# Substitutions in an antibody Fv against a DUF2564 family protein

The target was a DUF2564 family protein from Bacillaceae: MTRPSEERYGYNELKQVEMAIKSAEHMVGQATRSMDEGQLQAATQALEDAKKQYYDAFSHQTGVDQAFFEFSSELIDKLSHQLDEARD

The starting Fv, with its heavy (H:) and light (L:) chains each numbered sequentially, was: VH: EVQLVESGGGLVQPGGSLRLSCAASGFKISIYRIHWVRQAPGKGLEWVAEFFHFLDEKYYADSVKGRFTISADTSKNTAYLQMNSLRAEDTAVYYCARLINKDINPDNPNNRDYWGQGTLVTVSS VL: DIQMTQSPSSLSASVGDRVTITCRASQSIDDYLAWYQQKPGKAPKLLIYSASSLDSGVPSRFSGSRSGTDFTLTISSLQPEDFATYYCQQYDEIPYTFGQGTKVEIK

Predicted complex (target, then binder):
């Protein structure tokens, strides 16, 4: 029997996290250049989605991808900071 | 090496306030659930609160809701437990801990159990 | 809230004895049950997680099992360092709850 936290891990899950982070990075970049309220909200949502996907993959991993998760968390932190600075 | 170190315990009168700190090293507290668990003298263990900074999730035991607030300062890698309106029954050793989590794969090396040494809070006239 | 009923409250045993401690959950908690050992003045130490899995470095004389909502910690041959208080803890849902503890004393 496999627990829910164990069923989703694999190459495809890491790829989904990478794509979600890239999407969030793109949307944060657009929103911070335009300062459009709609784009800022969309970027915020994309980042939240990336965080959830990150944590799901982080929870499922068995230790072979620690460097990926360390790098990804720092990128997520950077994007969060950029959005915080823009929402003045 | 993962370490958790509690501080801030002491003697306080009923109705008073106290803030406990949980300084972490060897891991980022922002991506782990940090728990507070207490143990009254000569008694068993009671879970008090959980904070997960990454998704901004906070949970409290009914016995402390409205009186205790958990928080963190990620730049200092430190979690806090603000305890207000303290009562005699809050007297306990308070532990901060990173506990086994059902949502994390059991084979995940990050799903490990770590406890601090505890800090004593005494609520007495 | 999930109540964890632990028995016995205390027991006396000799080195080499087989010791059995039980916990019953007030509702299904699947396998989300941990066993802790605590010595005076120390923080609890995890022994068993997922009902039956030994934590790293825990001696093989410790074992855990589940039958429905009944959980058992067994020490197959008690050693001098095993005299302590033992707690079960469910981590299926918040608030996480502990059994009241079992003190294992030297006979």
């Amino acid at each position: 029997m496999t627990r829910p936290s164990e069923e989703r891990y694999g190459y495809n899950e890491l790829k989904q996290v990478e794509m979600a982070i890239k999407s969030a990075e793109h949307m944060v970049g657009q929103a911070t250049r335009s300062m459009d309220e709609g784009q800022l909200q969309a970027a915020t949502q994309a980042l939240e989605d990336a965080k959830k996907q990150y944590y799901d993959a982080f929870s499922h991993q068995t230790g072979v991808d620690q460097a990926f998760f360390e790098f990804s968390s720092e990128l997520i932190d950077k994007l969060s900071h950029q959005l915080d600075e823009a929402r003045d | 090496e993962v370490q958790l170190v509690e501080s801030g315990g002491g003697l306080v009168q009923p109705g008073g306030s106290l803030r406990l700190s949980c300084a972490a090293s060897g891991f980022k507290i922002s991506i782990y659930r940090i728990h507070w668990v207490r143990q009254a003298p000569g008694k068993g263990l009671e879970w008090v609160a959980e904070f997960f900074h990454f998704l901004d999730e906070k949970y409290y035991a009914d016995s402390v809701k409205g009186r205790f607030t958990i928080s963190a300062d990620t730049s200092k890698n430190t979690a806090y437990l603000q305890m207000n309106s303290l009562r005699a029954e809050d007297t306990a050793v308070y532990y901060c801990a990173r506990l086994i989590n059902k949502d994390i794969n059991p084979d995940n090396p990050n799903n490990r159990d770590y406890w601090g040494q505890g800090t004593l809070v005494t609520v007495s006239s | 809230d999930i109540q964890m009923t632990q028995s016995p409250s205390s027991l006396s045993a000799s080195v080499g004895d087989r010791v059995t401690i039980t916990c019953r959950a007030s509702q299904s908690i699947d396998d989300y049950l941990a066993w802790y050992q605590q010595k005076p003045g120390k923080a609890p130490k995890l022994l068993i997680y997922s009902a039956s899995s030994l934590d790293s470095g825990v001696p093989s004389r410790f074992s855990g099992s589940r039958s429905g909502t009944d959980f058992t910690l067994t020490i197959s041959s008690l050693q001098p360092e095993d005299f302590a208080t033992y707690y079960c803890q469910q981590y299926d849902e918040i608030p996480y709850t502990f059994g009241q503890g079992t003190k294992v004393e030297i006979k």

All structures and outcomes here were computed, not measured.

## H:D103K and H:N105P

This mutant was predicted to bind far less tightly than the starting design, the first baseline. In CDR-H3, H:D103 had only grazed target S59, while H:N105 had hydrogen-bonded to the backbone of target S59 and H60. Proline lacks a backbone NH and may have disrupted that pairing, but the mutant could not be placed reliably, so the cause stayed uncertain.

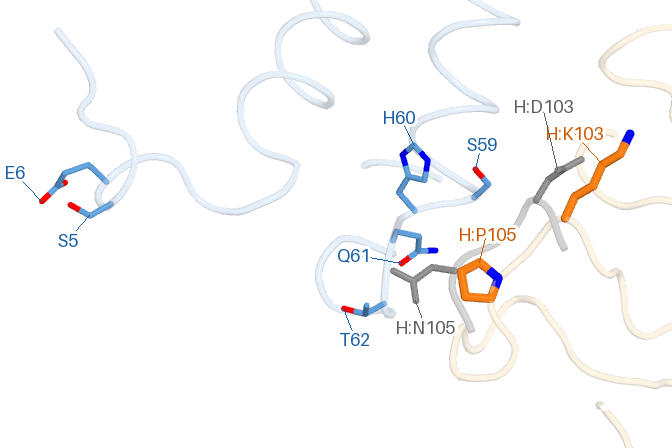
H:N105P and H:D103K, with old side chains gray, new ones orange, and target residues including S59 and H60 blue. Here and below, any dashes link polar atoms that lie close in one sampled model; only those that persist from model to model count as bonds in the text.

## H:N108L and H:N110K

According to the prediction, this mutant bound far worse than the baseline. In CDR-H3, H:N108 had hydrogen-bonded to the backbone of target F58 and Q61, and H:N110 to target Q66. No trustworthy pose emerged, although losing these compact polar amides was a plausible cause.

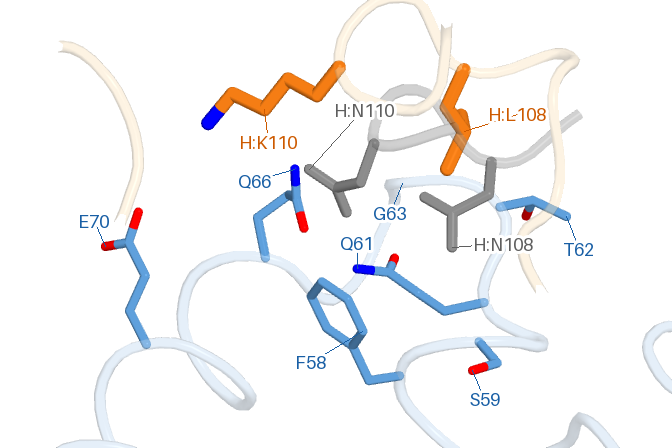
H:N108L and H:N110K laid onto the earlier design's pose, near target F58, Q61 and Q66.

## H:D103E and L:D30V

The computation gave tighter binding for this pair, which became the baseline. Where aspartate had barely reached target S59, H:E103 hydrogen-bonded to target Y55, probably helped by its extra methylene. Position L:30, in CDR-L1, made no lasting target contact before or after. The contacts pointed to H:D103E, but neither substitution was tested alone.

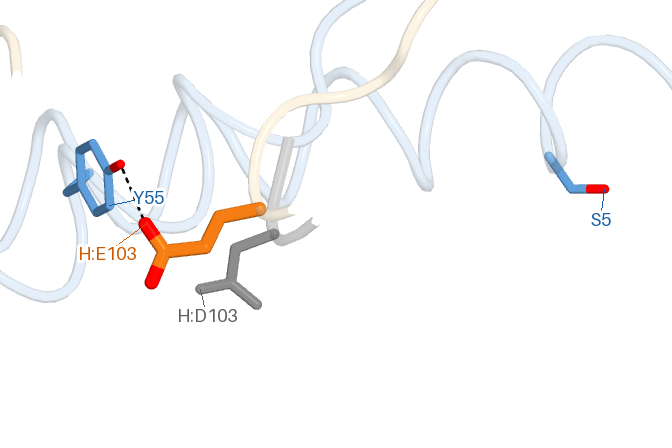
H:D103E with target S5 and Y55.

## H:F52L and H:N108T

Predicted binding after these substitutions was weaker. In CDR-H2, leucine at H:52 still lay against target Y55. Threonine at H:108 touched target T62 but gave up asparagine's hydrogen bonds to the target backbone, and neighbouring H:P109 lost target G63. Either substitution could have been responsible.

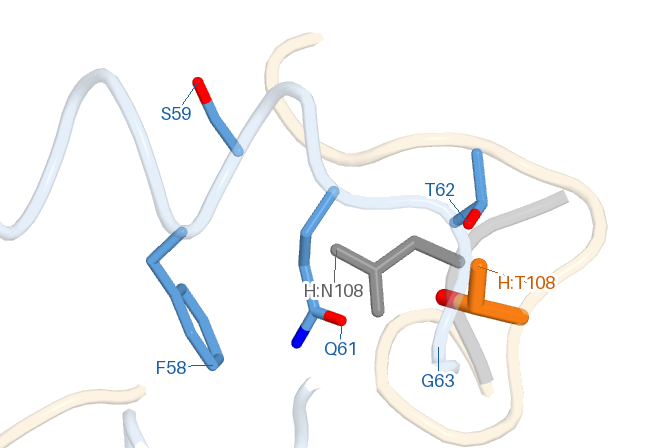
H:N108T near target F58, Q61, T62 and G63.

## H:L55F

The model indicated that H:L55F strengthened the interface, and it was carried forward. Leucine at this CDR-H2 position had rested on target K51 alone, whereas phenylalanine spread over target E48, K51, K52 and Y55. The broad ring probably suited the lysines' hydrocarbon stems and the tyrosine on this helix. New hydrogen bonds also appeared, including one from H:S30 to target D77.

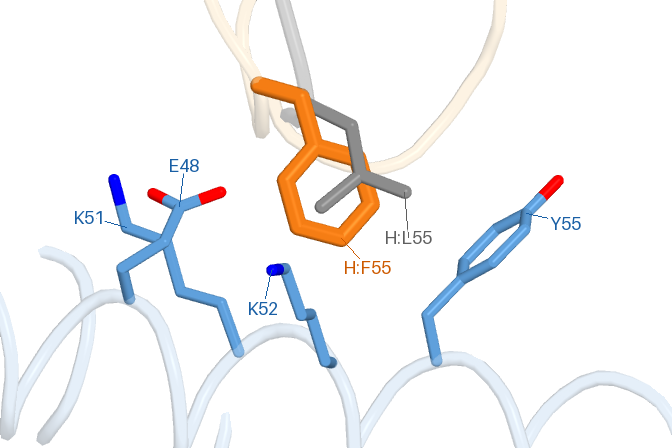
H:L55F with target E48, K51, K52 and Y55.

## H:I31S and H:D113S

With these substitutions, the Fv was expected to bind about as before, and the baseline stood. In CDR-H1, H:I31 had packed against target F58, while serine only brushed target S73. Position H:113, in CDR-H3, had no stable target contact either way. Some packing on target Y55 was also lost, perhaps offset by H:D107 meeting target T62.

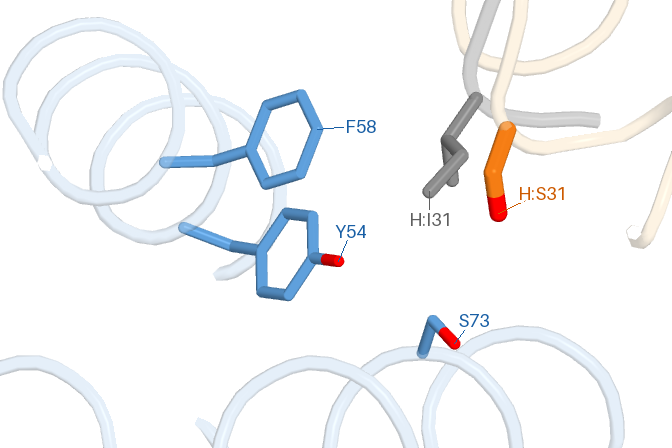
H:I31S with target Y54, F58 and S73.

## H:F55P and H:I104L

Taken as a pair, these substitutions gave a mutant predicted to bind much less tightly. H:F55 had covered the target helix around K51, and H:I104 in CDR-H3 had leaned on target S59. Proline removed the aromatic ring and may have distorted CDR-H2, but without a dependable pose or separate tests, the leucine could not be cleared.

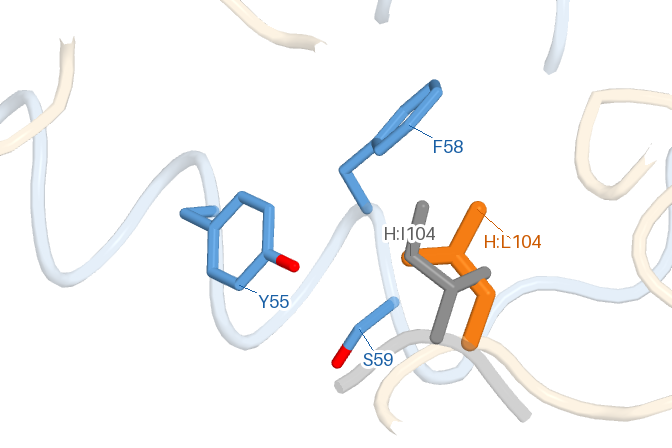
H:I104L with target Y55, F58 and S59.

## H:F54L

According to the prediction, H:F54L bound much like the baseline, and it was not adopted. Leucine at this CDR-H2 position kept the backbone hydrogen bond to target K51 and the packing on target K51 and Y55. It lost target Y54 and I76, though H:I31 picked up the former. An aromatic ring therefore seemed dispensable here.

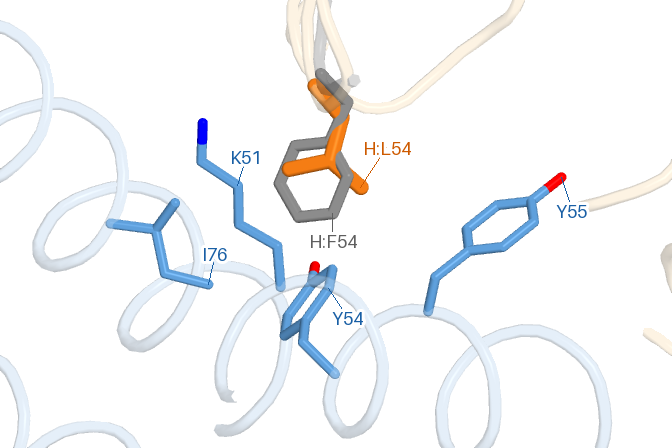
H:F54L with target K51, Y54, Y55 and I76.

## H:F52L

The computed result for H:F52L alone was weaker binding. Both side chains touched target Y55, so the contacts explained little. H:F55 lost target E48, but that had also happened without penalty in the mutant carrying H:I31S. Perhaps a flat aromatic ring fitted the tyrosine better than branched leucine did.

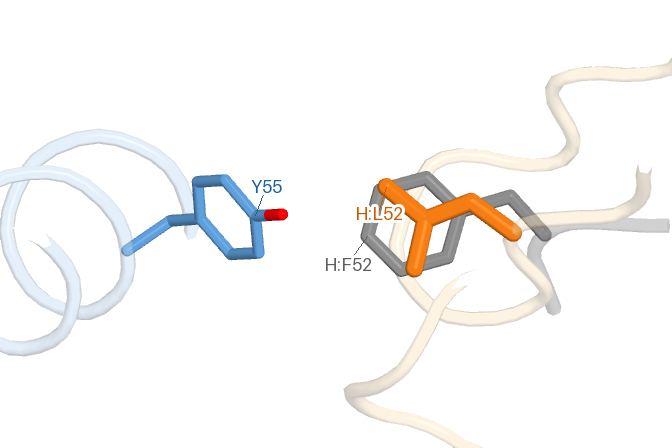
H:F52L with target Y55.

## H:N108S

Modelled binding after H:N108S was about the same, so asparagine stayed. Serine lost the hydrogen bonds to the backbone of target F58 and S59 but kept the one to target Q61, while H:N105 gained one to the backbone of target H60. A small side chain that still bonded to this stretch was apparently enough.

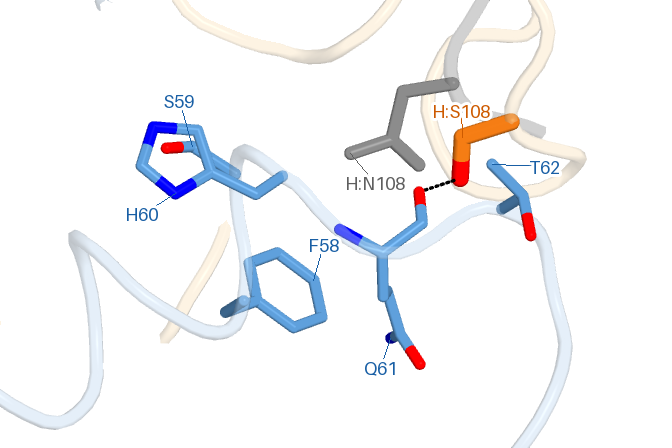
H:N108S near target F58, S59, H60 and Q61.

## H:I104K and H:N105P

The model indicated that this pair greatly weakened the interface. Lysine at H:104 kept isoleucine's contact with target S59, reached target F58 and hydrogen-bonded to target Y55. Proline at H:105, however, lost the backbone pairing with target S59, and H:N101 lost its bond to target Y55. Both mutants containing H:N105P had thus fared very poorly, which cast suspicion on proline without isolating it.

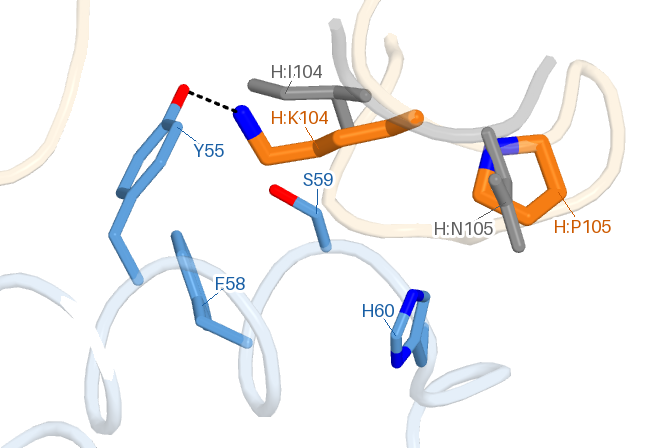
H:I104K and H:N105P with target Y55, F58, S59 and H60.

## H:R33G

With H:R33G, the Fv was expected to bind far less readily. This CDR-H1 arginine had scarcely touched target Y55, and glycine made no persistent contact. Yet H:E103 lost both its hydrogen bond and its packing with that tyrosine. The arginine may have held the glutamate in place, or glycine may have loosened the local backbone.

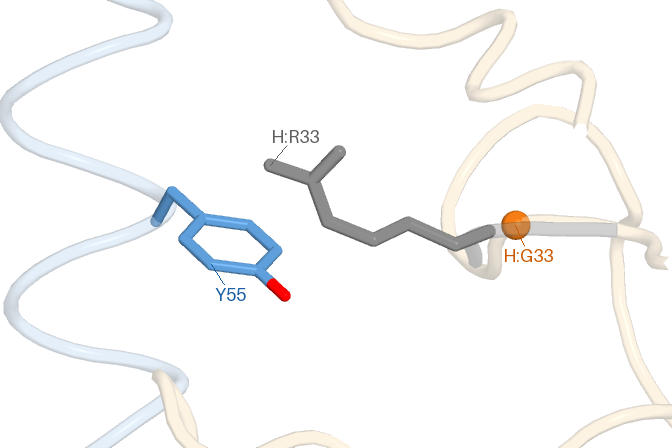
H:R33G with target Y55.

## H:S30N and H:F54L

Taken together, these substitutions were predicted to tighten binding, and both entered the baseline. In CDR-H1, H:S30 had hydrogen-bonded to target D77, whereas asparagine bonded to the backbone of target S73. Target D77 gained a hydrogen bond from framework H:T74 and lost its salt bridge with H:K28. H:L54 again held target K51 and Y55. Because H:F54L alone had been neutral on the same baseline, H:S30N probably supplied the gain, at least alongside leucine.

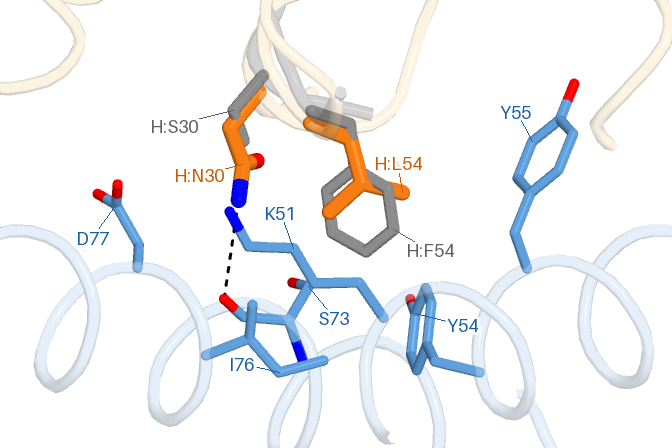
H:F54L and H:S30N near target K51, Y55, S73 and D77.

## H:N108L and H:P109A

According to the prediction, this mutant bound worse than the baseline. Leucine at H:108 lay against target H60, Q61 and T62, but its side chain could not replace asparagine's hydrogen bonds. Alanine at H:109 lost proline's packing on target T62 and G63, and H:N110 lost its bond to target Q66. New contacts elsewhere, including a salt bridge from H:K28 to target E74, apparently did not compensate.

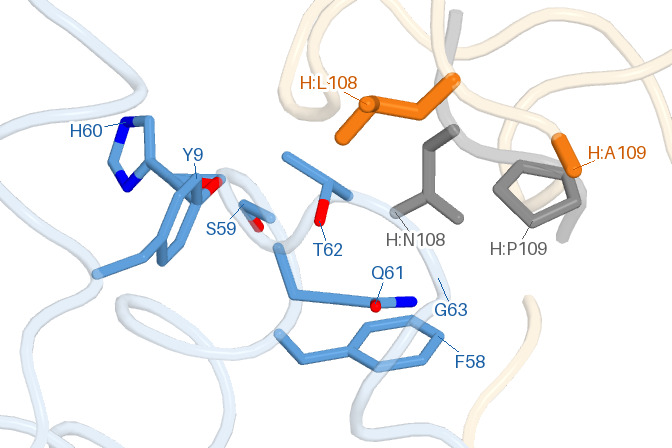
H:N108L and H:P109A near target H60, Q61, T62 and G63.

## H:N101Y and H:N110I

The computation gave much weaker binding for this CDR-H3 pair. H:N101 had hydrogen-bonded to target Y55, which the bulkier tyrosine merely skimmed. Isoleucine at H:110 stayed against target F58 but lost the bond to target Q66. H:E103 and H:N105 also lost hydrogen bonds to the target, suggesting a disturbance across the loop.

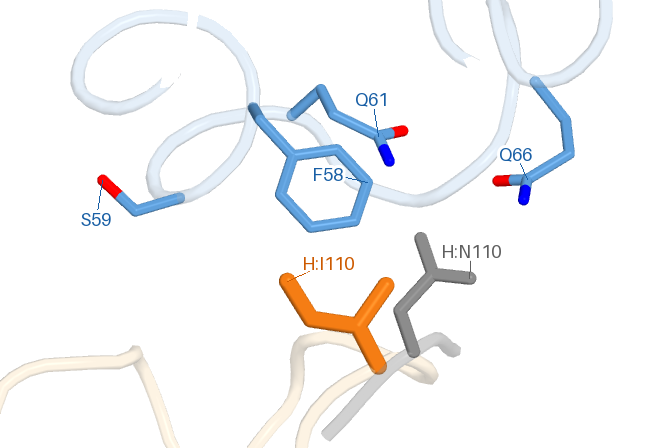
H:N110I with target F58, S59, Q61 and Q66.

## The final design and what the target favored

The best design carried H:S30N, H:F54L, H:L55F, H:D103E and L:D30V. It was predicted to bind far better than the start, with moderate confidence in the modelled interface.

Its sequence was: VH: EVQLVESGGGLVQPGGSLRLSCAASGFKINIYRIHWVRQAPGKGLEWVAEFFHLFDEKYYADSVKGRFTISADTSKNTAYLQMNSLRAEDTAVYYCARLINKEINPDNPNNRDYWGQGTLVTVSS VL: DIQMTQSPSSLSASVGDRVTITCRASQSIVDYLAWYQQKPGKAPKLLIYSASSLDSGVPSRFSGSRSGTDFTLTISSLQPEDFATYYCQQYDEIPYTFGQGTKVEIK

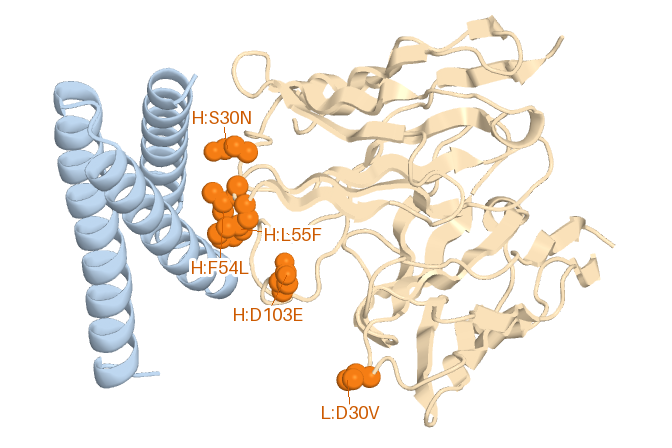
The final complex, with the target pale blue, the binder pale orange, and side chains that differ from the start as orange spheres.

The predictions favored surrounding target Y55 with aromatic rings at H:52 and H:55 and with hydrogen-bonding partners, asparagine at H:101 and glutamate at H:103. Arginine at H:33 was worth keeping despite its slight direct contact, while H:54 accepted leucine or phenylalanine. Asparagine at H:30, reaching the backbone of target S73, was favored alongside H:L54.

Along target F58 to Q66, the predictions favored a CDR-H3 with backbone pairing at H:105, asparagine or serine at H:108, proline at H:109 and asparagine at H:110.

They argued directly against glycine at H:33 and leucine at H:52. On the weaker evidence of paired substitutions, they also argued against proline at H:55 or H:105, and against replacing the hydrogen-bonding asparagines of CDR-H3 with hydrophobic or bulky side chains.